User: Small ribosomal subunit protein bS6, from bacteria, presents a sheet where greasy side chains lie among charged ones and backbone groups need hydrogen-bond partners. How can a 67-residue minibinder satisfy such a mixed surface?

Target: MNTYELTLLFPDGKDAKEKTRVVKMIEDFVKKHKGSLLKTESWGTKNLAYPIKKQVTAEYEHFVLSLESTDQPELERFLSLDEYLLRYLVVRV

Starting binder: SEEFRREVIEAIMEFQGPGGNVYIPAEVIEAYEEAGDTPAQAALKILKKYAEDFDEEFLKRLEALIQ

Predicted complex (target, then binder):
């Protein structure tokens, strides 16, 4: 069981339902794999150094979660396939 | 520090390329803090070392932007 910091970028103000869907997927994944979602925090809207899918700003969401190290790659796979999510970063703490 | 780590994360996410995603141990971030790097310098070094999608010419342009 490891602690991870997951940071997500979403399109700024485009579709709150899609953001909610992605957040719920993370919550469900963590629960299904007997992990824990320890903290969630919005980091607000920030500028990007260059456009991503024509977006020059993005909405940042930050999560602290626990998962087995064997489960973390599967979460990354789901995130990498998501059509709404612009970016993610995983830090193993 | 957690504040330094947050600032590095924010910088990485600001500078990531269109297809780039990064996985990194926190110990790497802490090592750059101890070496005296700013969060922006640490972020650039992490992108150069750990990003799978960046080419060298793109990273050189990023270096110029934060130097």

Expert: We can compare swaps in the binder, each step made on the best design so far and judged against it. All structures and binding outcomes here are computed, not measured.

User: In the model, does M13L/V22N tighten or loosen the complex?

Expert: It tightens the modelled complex greatly, and both swaps carry forward. In the binder's first helix, Leu13 keeps most of methionine's packing, including target Thr7, Tyr60 and Leu89, and adds a backbone hydrogen bond to Arg87. Binder loop residue 22 shifts from target Leu89 to Tyr88, retaining its backbone bond to Val90. Leucine may fit more snugly, but neither swap can take sole credit.

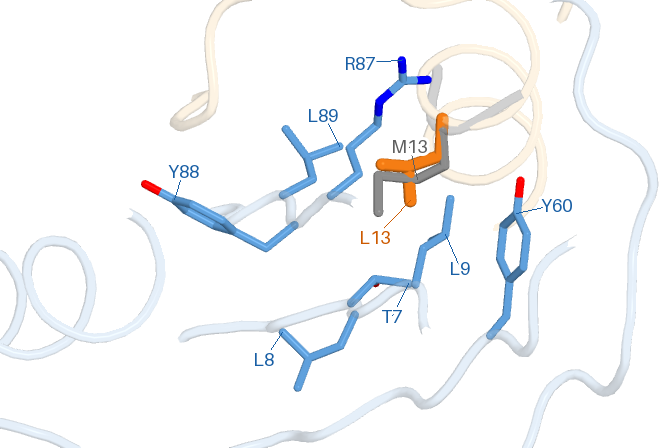
M13L near target Thr7, Tyr60, Arg87 and Leu89, with the old side chain gray, the new one orange and target residues blue. Dashes in these pictures mark polar contacts in a single prediction; the discussion ignores those that don't recur across predictions.

User: Evaluate E10L/N21K: better binder, worse or equivalent?

Expert: A far worse binder, by prediction. No reliable pose emerges, so the explanation is inference: leucine cannot keep binder Glu10's salt bridge to target Lys46, and the loop's new lysine may also hurt.

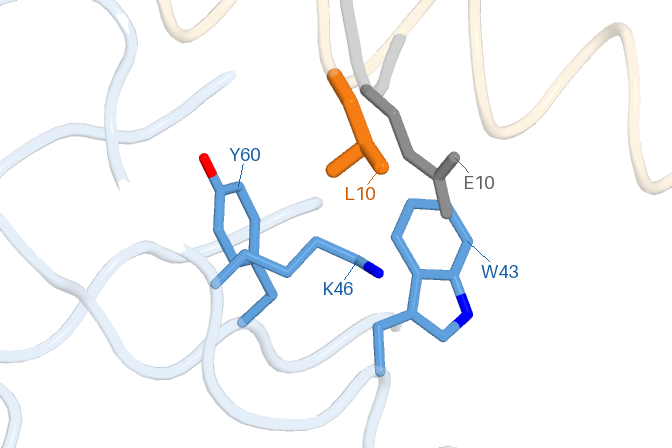
E10L with target Trp43, Lys46 and Tyr60.

User: Is complex formation favoured or disfavoured by P25D/R61A?

Expert: Neither, in the prediction, so the pair is set aside. Asp25, on the binder's strand, gains a salt bridge to target Arg92 as binder Glu27 loses its own, plausibly an even trade. Binder Arg61 only grazes target Tyr50, leaving alanine little to lose.

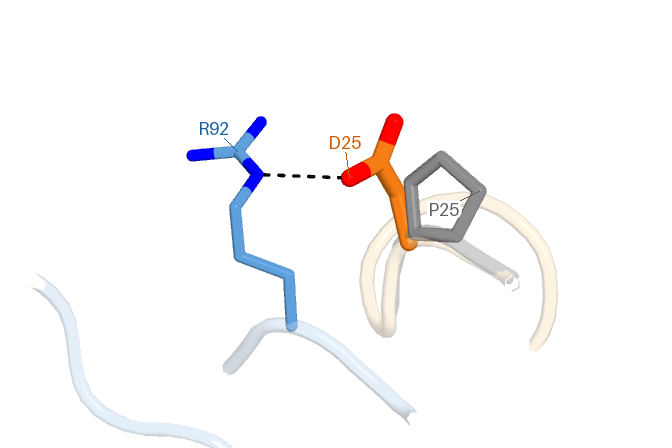
P25D with target Arg92.

User: Does Q16M/I24F reduce affinity?

Expert: No, predicted affinity stays about level, and neither swap is kept. Binder Met16 still rests against target Arg87 but lacks glutamine's hydrogen bonds to it. On the binder's strand, Phe24 preserves the backbone pairing and reaches target Val91, which binder Ile29 releases. The packing seems merely redistributed.

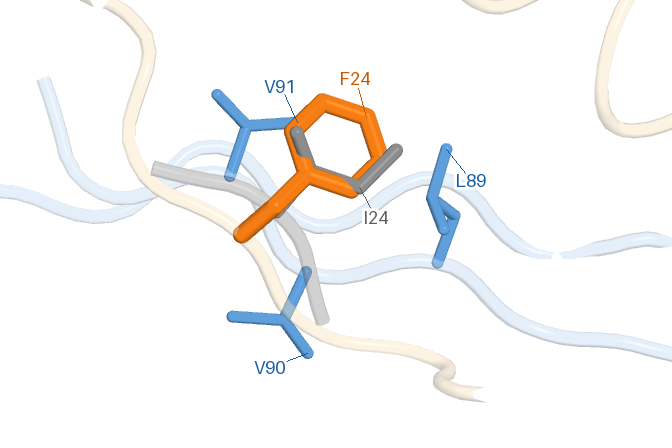
I24F with target Leu89, Val90 and Val91.

User: Is the binder worse after A40E/F58N than the best design so far?

Expert: No, it is predicted to bind about the same, so nothing carries forward. Binder position 40 has no lasting target contact either way. In the fourth helix, Asn58 lies against target Tyr50 as phenylalanine does and adds a hydrogen bond, while binder Arg6 loses a salt bridge to target Glu41.

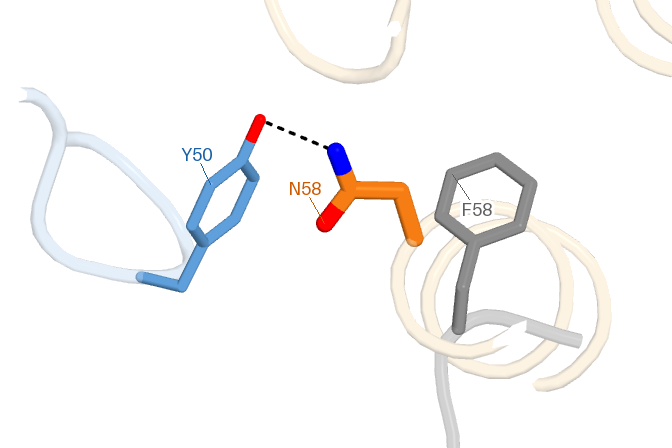
F58N with target Tyr50.

User: Hypothetically, would N21P make binding worse or better?

Expert: Better, the model predicts, and the swap stays. Binder position 21 hardly meets the target before or after, but its loop companions Gln16 and Asn22 gain hydrogen bonds to the backbone of target Tyr88. Proline restricts backbone rotation and may hold the loop in a suitable shape.

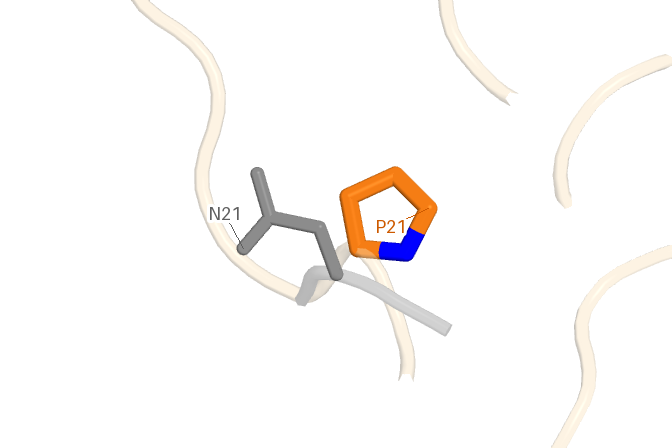
N21P, with no target residue close enough to draw.

User: Does F54P/F58N tighten or loosen the complex?

Expert: It tightens the predicted complex, and both swaps are kept. Binder Asn58 again hydrogen-bonds to target Tyr50, and binder Glu10 gains contact with target Tyr60. Loop position 54 has no steady contact as either residue. Since F58N brings no gain alongside A40E, Pro54 may help by shaping the binder, but Pro21 is now present too, so the cause is unresolved.

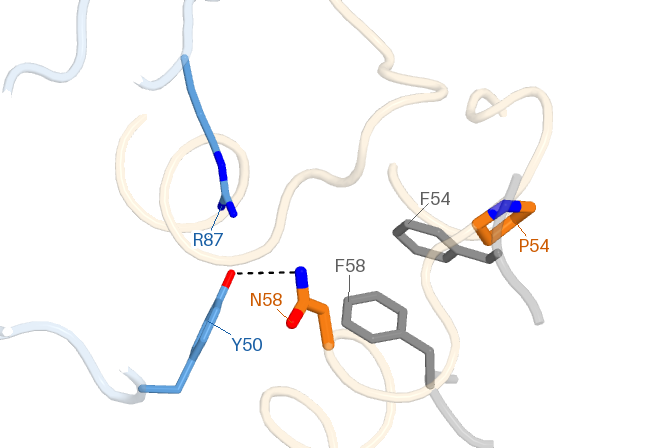
F54P/F58N with target Tyr50 and Arg87, the old binder laid onto the new pose.

User: How does R6N/E14Y rate: better, worse or equivalent?

Expert: Worse in predicted binding. In the binder's first helix, Asn6 still touches target Trp43 but loses arginine's hydrogen bond to its backbone. Binder Tyr14 lies along target Asn47, Leu48 and Ala49 without Glu14's hydrogen bonds. Extra packing apparently fails to repay the lost polar contacts.

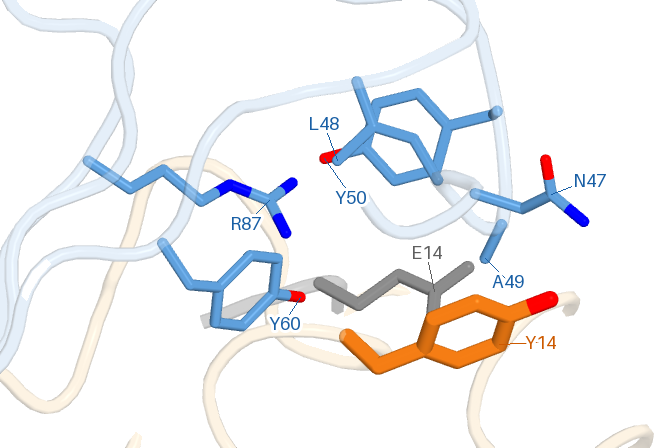
E14Y with target Asn47, Leu48, Ala49 and Tyr50.

User: Does L13E/A26S favour or disfavour complex formation?

Expert: It is strongly disfavoured in the model, which finds no dependable pose. Binder Leu13 normally nestles among target Thr7, Tyr60 and Leu89, where burying a charge is probably costly. Serine replacing binder Ala26, beside target Val93, may contribute.

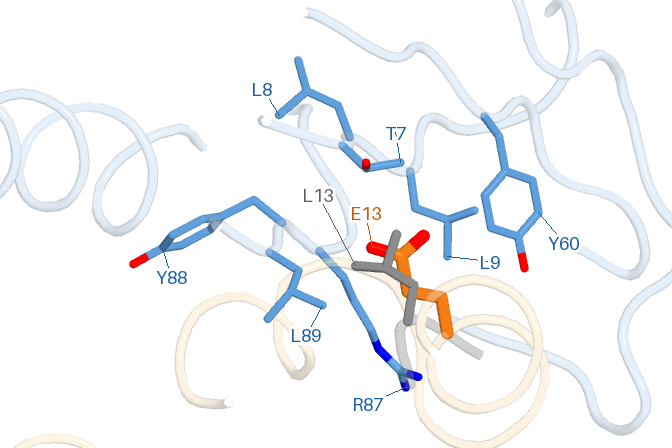
L13E laid onto the earlier design's pose, with target Thr7, Tyr60, Arg87 and Leu89.

User: Does I9W lower affinity?

Expert: Yes, predicted affinity falls sharply. Ile9, in the binder's first helix, fits against target Thr7, Trp43, Leu89 and Val91. Tryptophan loses Thr7 and reaches target Glu5 and His62, while binder Arg5 stops packing against Glu5. The large ring is probably too bulky to seat well in this patch.

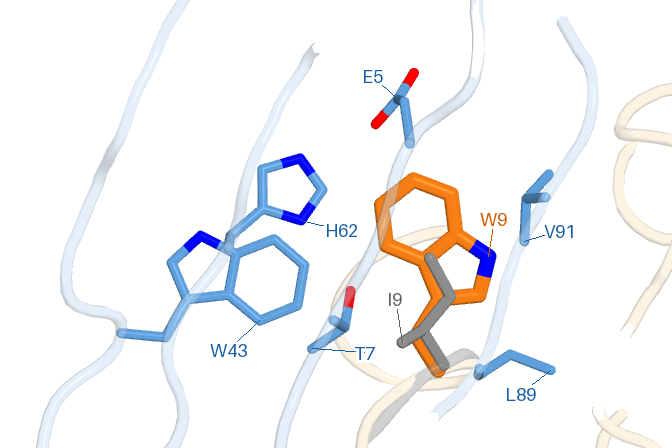
I9W with target Glu5, Thr7, Trp43, His62, Leu89 and Val91.

User: Is the binder any worse after L65A?

Expert: No, expected binding is about the same, and the swap is not adopted. Neither side chain at this fourth-helix position makes sustained contact with the target.

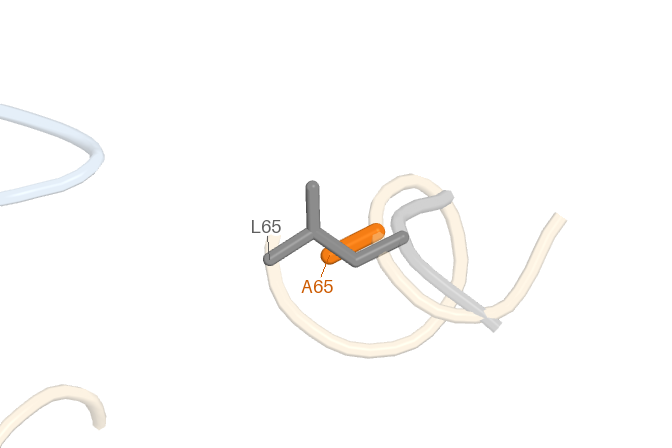
L65A, with no target residue near enough to show.

User: Would F15L/A26M make binding worse or better?

Expert: Far worse, as modelled. Binder Phe15 spans target Ala49 and Tyr50, whereas leucine reaches only Tyr50, which also loses contact with binder Arg61. In the second helix, Met26 keeps alanine's contacts with target Arg92 and Val93. Lost aromatic coverage, crowding by methionine or both could be responsible.

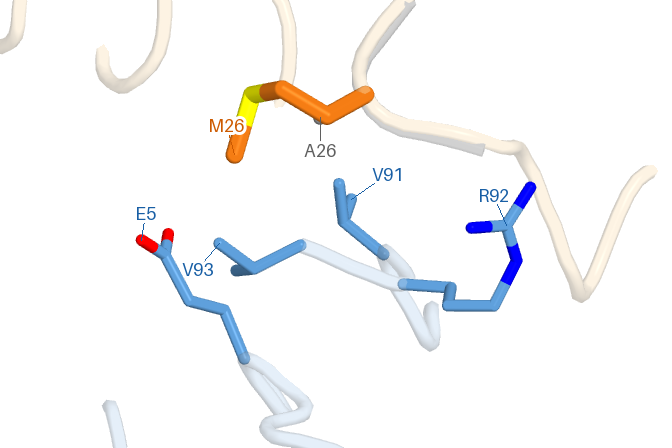
A26M with target Glu5, Val91, Arg92 and Val93.

User: Is the complex tighter or looser with E10N/I12Y?

Expert: Much looser in the prediction. Binder Asn10 loses glutamate's salt bridge to target Lys46 and its contacts with Trp43 and Tyr60, probably because it is shorter and neutral. Binder Tyr12 touches target Leu89 as isoleucine does, though its bulk may disturb the first helix's fit.

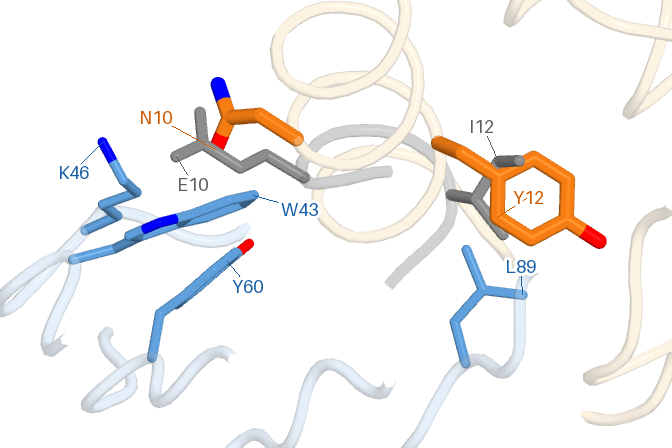
E10N/I12Y with target Trp43, Lys46, Tyr60 and Leu89.

User: Evaluate E14Q/N58E: better, worse or equivalent?

Expert: A worse binder, by prediction. Binder Gln14 hydrogen-bonds to the target backbone at Asn47 instead of Ala49. Target Tyr50 loses its hydrogen bonds with binder positions 14 and 58 and its packing with binder Phe15, suggesting a poorer hold on this target loop.

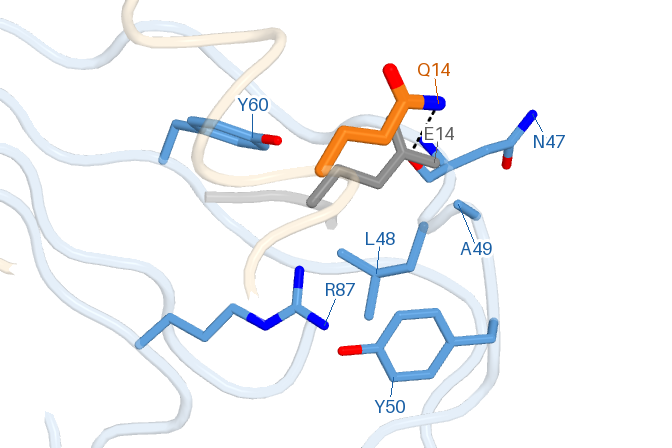
E14Q with target Asn47, Ala49, Tyr50 and Arg87.

User: Is association favoured or disfavoured by E2K/P25D?

Expert: Neither, as computed, so the best design so far stands. Binder position 2 has no steady contact with either charge. Binder Asp25 again pairs with target Arg92, but binder Tyr23 loses its hydrogen bond there, perhaps cancelling the gain.

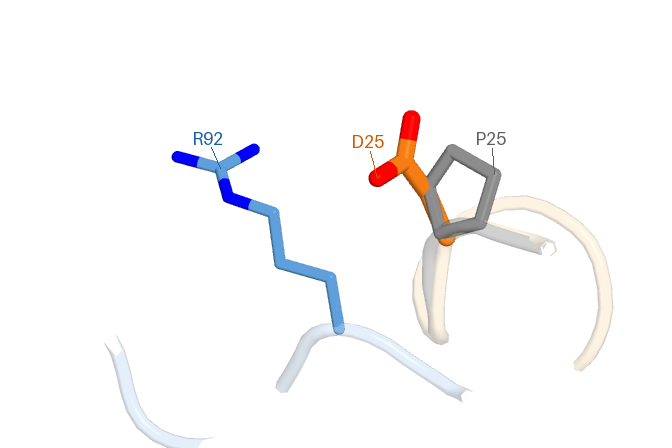
P25D beside target Arg92.

User: Does I12Y/N22W reduce affinity?

Expert: Yes, the predicted drop is large. Binder Trp22 keeps the backbone pairing with target Val90 but loses asparagine's hydrogen bond to the Tyr88 backbone. Binder Tyr12 still meets target Leu89. Both variants carrying it fare badly, which casts suspicion on it without isolating it.

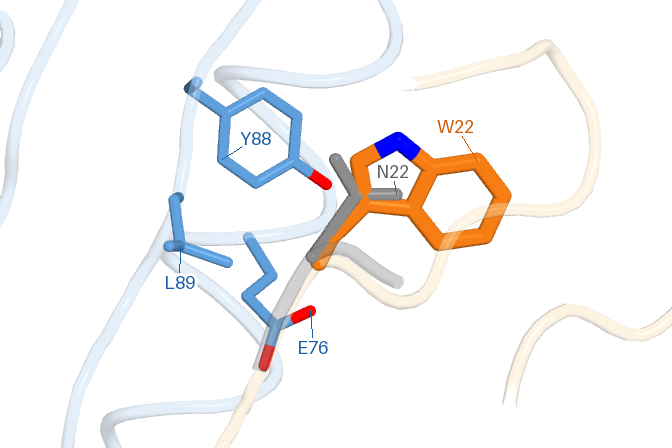
N22W with target Glu76, Tyr88 and Leu89.

User: Which design is best overall?

Expert: The one carrying M13L/N21P/V22N/F54P/F58N, predicted to bind far better than the start.

Its sequence: SEEFRREVIEAILEFQGPGGPNYIPAEVIEAYEEAGDTPAQAALKILKKYAEDPDEENLKRLEALIQ

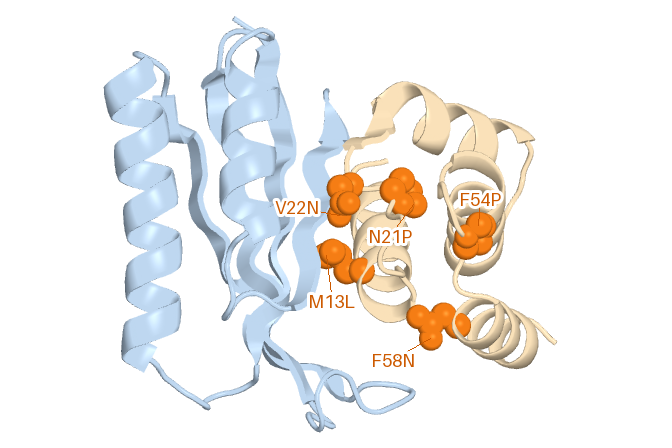
The final complex, with the target pale blue, the binder pale orange and side chains that differ from the start as orange spheres.

User: What does this target want from a binder?

Expert: The predictions favour medium-sized aliphatic side chains, the binder's Ile9, Ile12 and Leu13, over the patch around target Leu89. Beside them, binder Glu10 pairs with target Lys46 and binder Arg6 bonds to the backbone of target Trp43. Binder Glu14, aromatic Phe15 and polar Asn58 hold the target loop around Ala49 and Tyr50.

Binder positions 22, 24 and 26 pair backbone to backbone with target Val90 and Arg92, with binder Tyr23 packed alongside. The model favours proline at 21 leading into this stretch, and a small hydrogen-bonding side chain at 22 appears to suit it.

The clearest thing to avoid is tryptophan at binder position 9. Paired swaps also caution against charge at 13, bulk at 12, 22 or 26, and replacing Glu10, Glu14 or Phe15. An extra salt bridge to target Arg92 brings no predicted gain in either pairing tried.